Researcher: The surface this nanobody covers is a largely helical face of bacterial small ribosomal subunit protein bS20, where nonpolar side chains lie among charged ones.

The target sequence is: MANIKSQKKRIRTNERARMRNRSVRSELKTLIKHVHMAVEEQDSEAAKTAATVAYKRLDMAAAKGIIHKNQAANRKSGVQRLVNTIR

The starting binder is: QLQLQESGPGLVKPSETLSLTCTVSGGSINYYYLAWGWIRQPPGKGLEWIGHIKSSGSADYNPSLENRVTISVDTSKNQFSLKLSSVTAADTAVYYCAREFIVEPGEYIRLYRGQGTLVTVSS

Predicted starting complex, target first:
């Protein structure tokens, strides 16, 4: 029988993961927003730098199960298309 | 083409305030995704981050310098500045202004650095 202490630990662990995952998803949203802003201003250096970081962060978040791999792939494709408009 | 140009006195007396200005040309300083920083390199040593400021006026400083440093921004002049008070010989360095990309709160990537200006602290 899982005792009450084990159940309480699992509840606290789930809440910490929820808070961390929400933080990671919020950070991804901010980074992608900054890519959009840099592209709108035709800031090629910032847009390319931001996109490179965004690719790594999306892949890491997917590997950790924070976002679905299909979501990561879709967002990476969107970022790549956006940066290509500066070319 | 974006350019960053440091300006200010190259010689500062001990105990006085070091004051530098960075003029940004070829791009606007007033973007939400950027921060504007100061770094320095003392002779024979590595680069030391001094601090940075966002166009909003929000600044973060190296804790080792925060009691003596003020960074400010003037978006109407497309400039930002450094004041370092109570200088000593240890503050002699090449000072660089820099453009930084904001990845997230607390994480920045240096995009571009000025050519630097030597500031000597000497009697």
């Amino acid at each position: 029988m899982a005792n009450i202490k084990s159940q309480k630990k699992r509840i606290r662990t789930n809440e910490r993961a929820r808070m961390r995952n929400r933080s990671v998803r919020s950070e991804l949203k901010t980074l992608i927003k900054h890519v959009h802003m840099a592209v709108e201003e035709q800031d090629s250096e910032a847009a390319k730098t931001a996109a490179t970081v965004a690719y790594k962060r999306l892949d890491m978040a997917a590997a950790k199960g924070i976002i679905h791999k299909n979501q990561a792939a879709n967002r990476k494709s969107g970022v790549q298309r956006l940066v290509n408009t500066i070319r | 083409q974006l350019q960053l140009q440091e300006s200010g006195p190259g010689l500062v007396k001990p105990s006085e305030t070091l004051s530098l200005t960075c003029t940004v040309s070829g791009g606007s300083i007033n973007y939400y995704y950027l921060a504007w920083g100061w770094i320095r390199q003392p002779p024979g040593k590595g680069l030391e981050w001094i601090g940075h400021i966002k166009s909003s006026g929000s600044a973060d400083y190296n804790p080792s310098l925060e009691n003596r440093v003020t960074i400010s921004v003037d978006t109407s002049k497309n400039q930002f500045s450094l004041k370092l008070s109570s200088v000593t010989a240890a503050d002699t360095a090449v000072y660089y202004c820099a453009r930084e990309f904001i990845v997230e709160p607390g994480e920045y990537i240096r995009l571009y650095r000025g050519q630097g200006t030597l500031v000597t602290v000497s009697s």

Numbering runs sequentially along each chain, without an antibody scheme. What kind of evidence do we have?

Modeller: All structures and binding effects here are computed; none of these binders has been made or assayed.

Researcher: In CDR1, binder Y31 lies against target E41 and hydrogen-bonds to it. Is my colleague right that Y31R binds more poorly than the start?

Modeller: No, it is predicted to bind more strongly and becomes the current lead. Arginine keeps the packing and forms a salt bridge with E41, so complementary charge probably explains the gain.

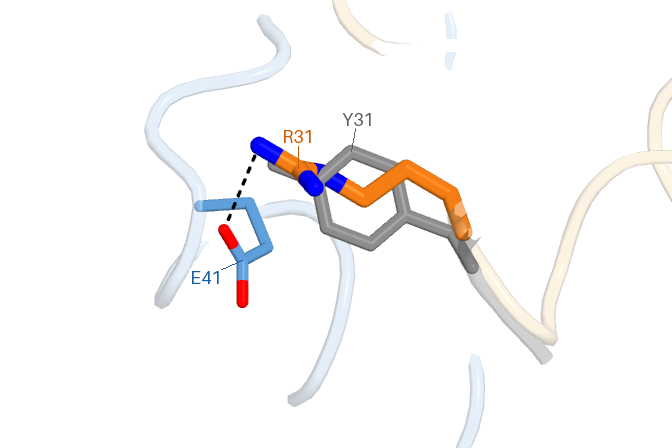
Y31R beside target E41, with the old side chain gray, the new one orange and target residues blue. The close-ups each come from a single predicted structure, whose polar contacts are dashed; the text goes by what most predictions agree on, which may be fewer bonds.

Researcher: In CDR3, binder I102 rests on target H34 and hydrogen-bonds to it through the backbone. Is I102E deleterious?

Modeller: Yes, severely in the prediction, so isoleucine stays. No reliable pose emerges, leaving the new contacts unknown. A carboxylate may be costly to shield from water here.

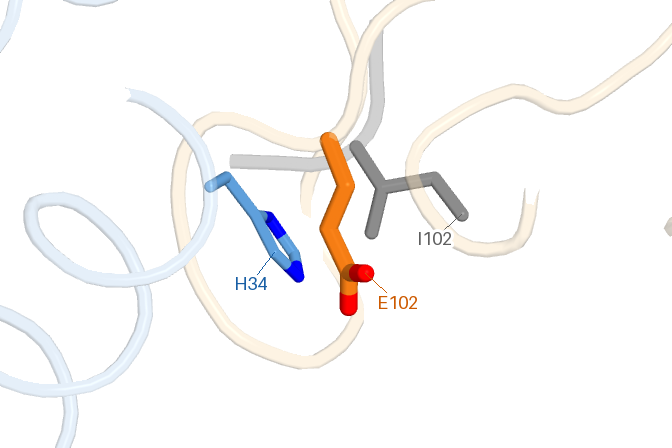
I102E near target H34, with the variant laid onto the earlier pose.

Researcher: Binder F101 in CDR3 touches target L31, H34 and A50. How does F101L affect the bound state?

Modeller: The modelled bound state is stabilised, and the replacement is kept. Leucine sits against target T49 and A50, where a smaller nonpolar side chain may fit more comfortably than the ring.

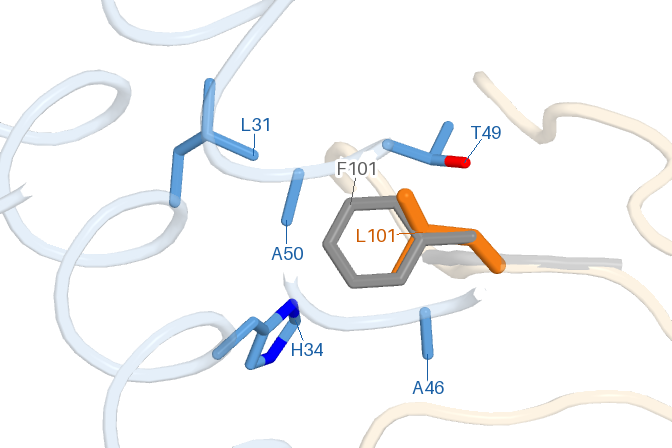
F101L among target L31, H34, A46, T49 and A50.

Researcher: Returning to binder I102 on target H34, does I102K bind more poorly than the current lead?

Modeller: Yes, predicted binding is far poorer, and it is dropped. Lysine retains the packing and backbone bond, while binder Y32 gains contact with H34 and binder V103 with target V53. These contacts don't explain the loss, though charge of either sign may be unwelcome here.

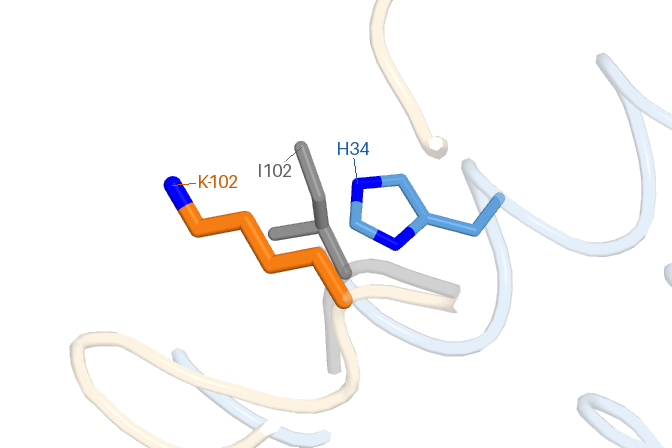
I102K beside target H34.

Researcher: Binder I109 in CDR3 leans on target T49. Is I109F harmful?

Modeller: Yes, computed binding weakens, so I109 remains. Phenylalanine reaches target V53 as well as T49, but perhaps fits awkwardly. Broader contact need not mean a better fit.

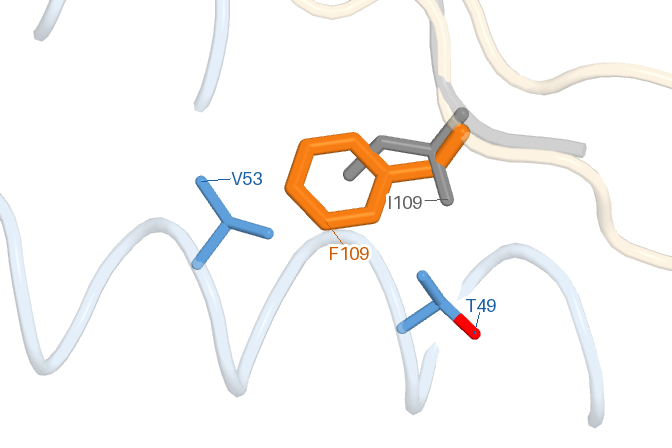
I109F with target T49 and V53.

Researcher: Binder Y32 in CDR1 now packs against target M37. What is the impact of Y32S?

Modeller: The complex is predicted to be stabilised, and serine joins the current lead. It only grazes target H34 and M37, so contacts don't account for the gain. Possibly the loop settles more easily without the ring.

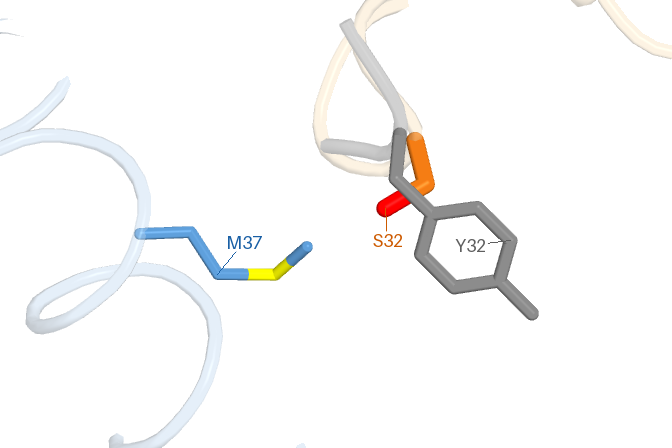
Y32S beside target M37.

Researcher: Binder V103 in CDR3 contacts target L31. Does V103T weaken binding, as my colleague suspects?

Modeller: The prediction agrees, and valine stays. Threonine touches target L31 and V53. It resembles valine in shape, so the likely cost is placing a hydroxyl against nonpolar neighbours.

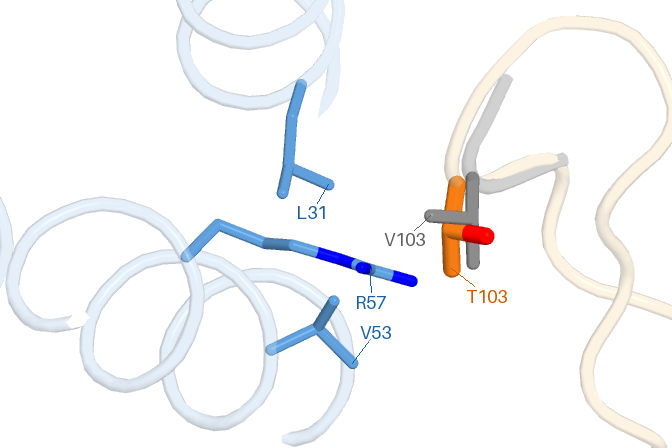
V103T with target L31, V53 and R57.

Researcher: Binder Y33 in CDR1 covers target H34, M37, A38, D43 and A46, hydrogen-bonding to D43. Binder E104 in CDR3 salt-bridges to target R57 but lies against the like-charged target E27. Are Y33M and E104S together deleterious?

Modeller: Yes, the predicted loss is large, and neither is kept. Methionine holds only H34, M37 and A38, while serine makes no lasting contact. Losing tyrosine's reach and hydrogen bond is a plausible cause, but the replacements cannot be judged separately.

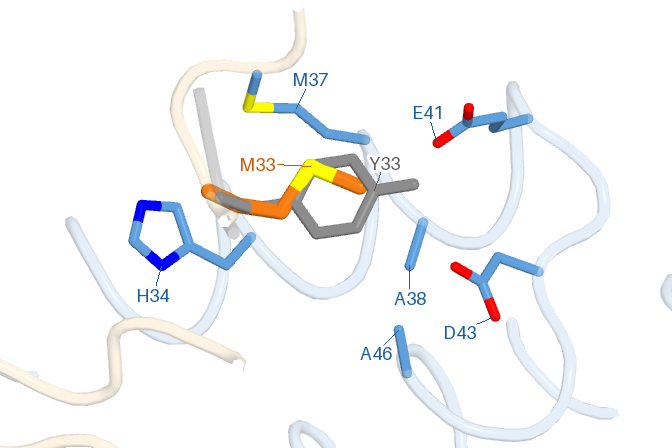
Y33M among target H34, M37, A38, E41, D43 and A46.

Researcher: Binder R99 in CDR3 forms salt bridges with target D43 and E45. How would you characterise R99L?

Modeller: The modelled complex is greatly destabilised, so arginine stays. Leucine merely brushes target T49, and the binder shifts: its R31 leaves target E41 to pair with D43, and its E104 loses the bridge to target R57. This suggests that R99 anchors the binder's orientation.

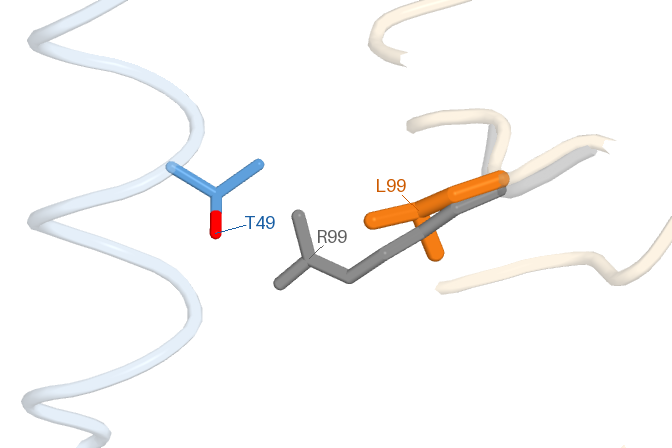
R99L near target T49, with the old binder laid onto the new pose.

Researcher: Binder E104 still contacts target E27 and R57, while binder Y112 in CDR3 skims target E45. Does combining E104G and Y112H give poorer binding?

Modeller: No, predicted binding is stronger, and both are carried forward. Glycine scarcely reaches R57, and histidine still only skims E45. Binder V103 gains packing on target V53 and a backbone hydrogen bond to R57, and binder P105 meets E27. Relieving repulsion and letting the loop settle may outweigh the lost salt bridge, though neither replacement can be credited alone.

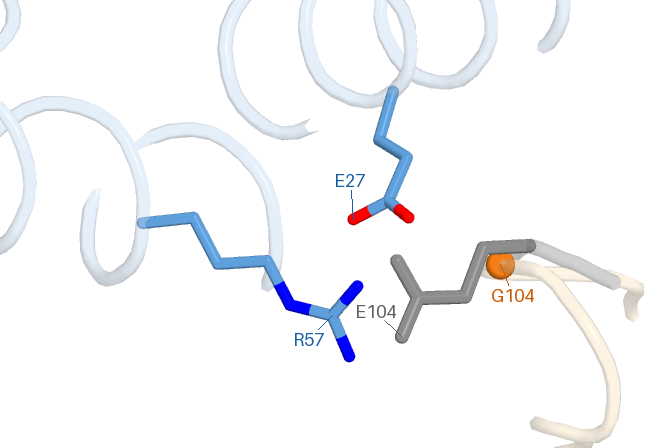
E104G with target E27 and R57.

Researcher: Binder D60 in CDR2 has no persistent contact with the target. Is D60N deleterious?

Modeller: No, it is predicted to be about neutral, and the current lead keeps D60. Asparagine also fails to engage the target, which probably explains the indifference.

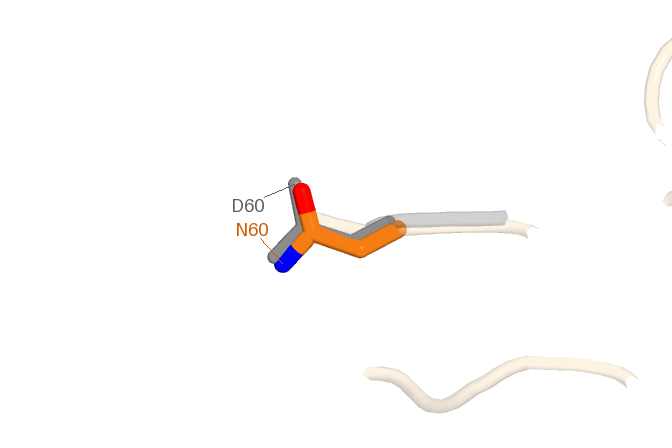
D60N, with no target residue near enough to draw.

Researcher: Binder I102 still has its packing and backbone bond with target H34. What does I102R do to the bound state?

Modeller: It is expected to destabilise it and is set aside. Arginine preserves those contacts, although binder Y33 loses its packing on target D43. Glutamate, lysine and arginine all fall short, suggesting that this position prefers an uncharged, nonpolar side chain.

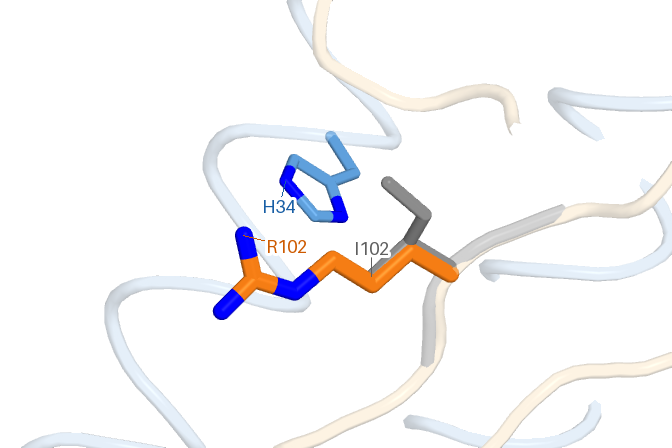
I102R beside target H34.

Researcher: Binder L101 sits on target T49 and A50. Is the L101H variant a poorer binder than the current lead?

Modeller: Yes, far poorer by prediction, so leucine remains. Histidine lies against target A46 and A50, whose methyl side chains offer no hydrogen-bond partners, presumably leaving its polar ring unsatisfied.

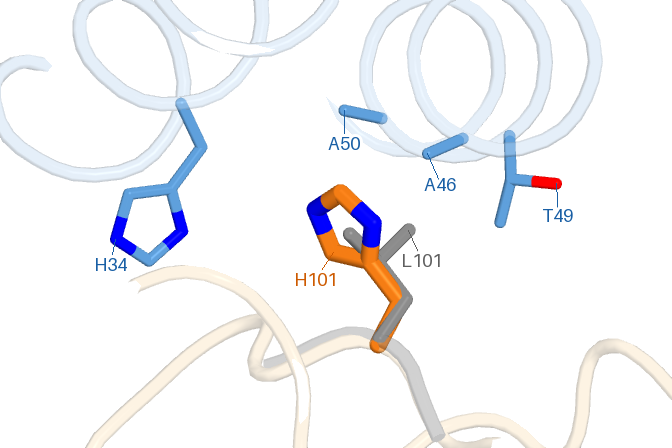
L101H among target H34, A46, T49 and A50.

Researcher: Binder V103 now touches target L31 and V53, with a backbone hydrogen bond to target R57. Is V103Y detrimental?

Modeller: Yes, computed binding falls sharply, and valine is retained. Tyrosine packs against V53 and R57 but loses L31 and the backbone bond. The ring is probably too bulky to let the loop sit as before.

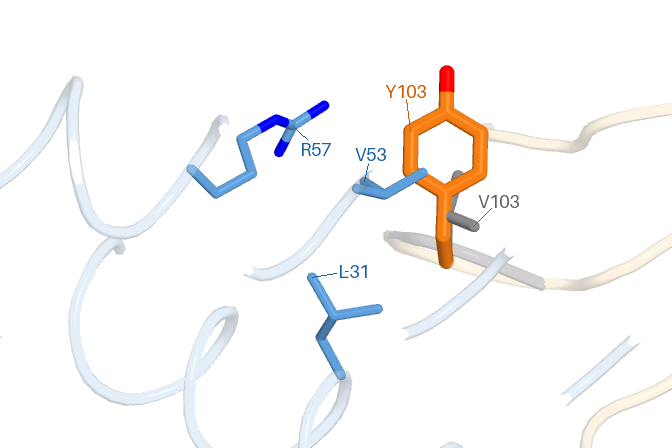
V103Y with target L31, V53 and R57.

Researcher: Where binder L101 meets target T49 and A50, how does L101I affect the complex?

Modeller: Its predicted stability is essentially unaltered, and the current lead stands. Isoleucine keeps T49 but not A50, so similar size and nonpolar character seem to matter more than exact branching.

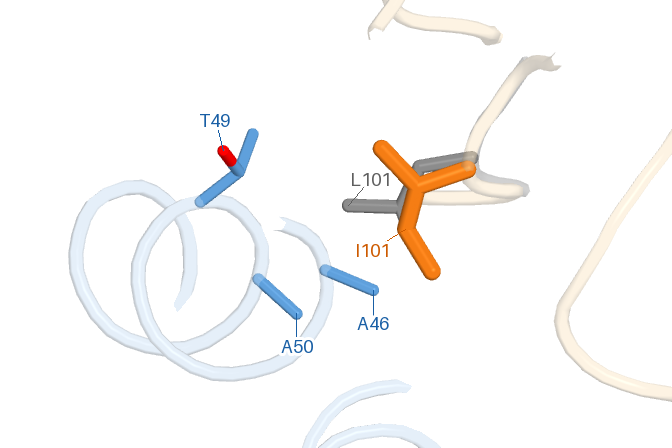
L101I with target A46, T49 and A50.

Researcher: Given binder V103's packing on target L31 and V53 and its backbone bond to R57, would V103I bind more poorly?

Modeller: No, predicted binding is comparable, and valine stays. Isoleucine preserves all those interactions, suggesting room for an extra carbon but no reward for it.

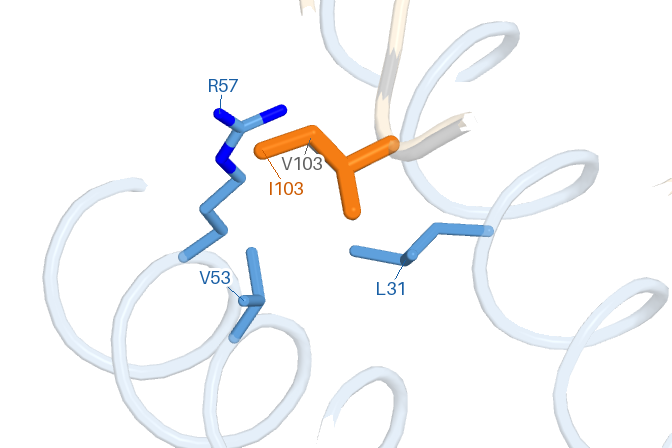
V103I with target L31, V53 and R57.

Researcher: Which variant is best overall?

Modeller: The one carrying Y31R, Y32S, F101L, E104G and Y112H. It is predicted to bind far better than the start, with a confidently modelled interface.

Its sequence is: QLQLQESGPGLVKPSETLSLTCTVSGGSINRSYLAWGWIRQPPGKGLEWIGHIKSSGSADYNPSLENRVTISVDTSKNQFSLKLSSVTAADTAVYYCARELIVGPGEYIRLHRGQGTLVTVSS

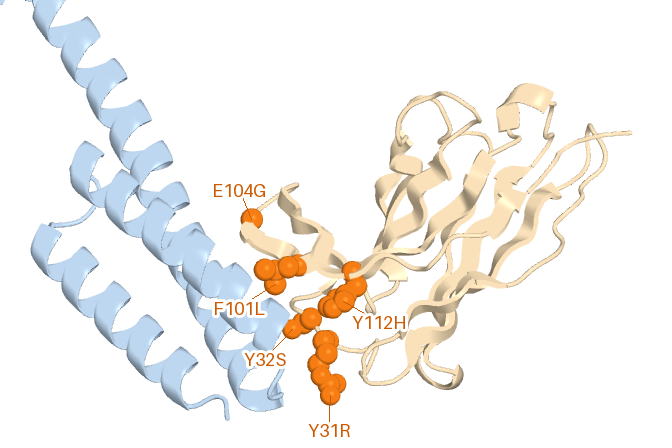
The final complex, with the target pale blue, the binder pale orange and side chains that differ from the start as orange spheres.

Researcher: What does this target want from a binder?

Modeller: The predictions favour arginines at binder positions 31 and 99, facing target E41 and D43, and medium-sized aliphatic residues in CDR3. That means leucine or isoleucine at 101 against target T49, isoleucine at 102 against target H34, valine or isoleucine at 103 against target L31 and V53, and isoleucine at 109 against T49. Backbone hydrogen bonds from binder 102 and 103 hold this stretch to target H34 and R57.

The favoured design also keeps binder Y33 spread across the site and bonded to target D43, binder E107 paired with target R57, binder P105 on target E27, and binder L111 on target E45, A46 and T49. Serine is preferred to tyrosine at binder 32, while G104 and H112 are supported only as a pair.

On the binder, the predictions argue against charge at 102, polar replacements at 101 or 103, aromatic rings at 101, 103 or 109, and trading the charge of R99 for a nonpolar side chain.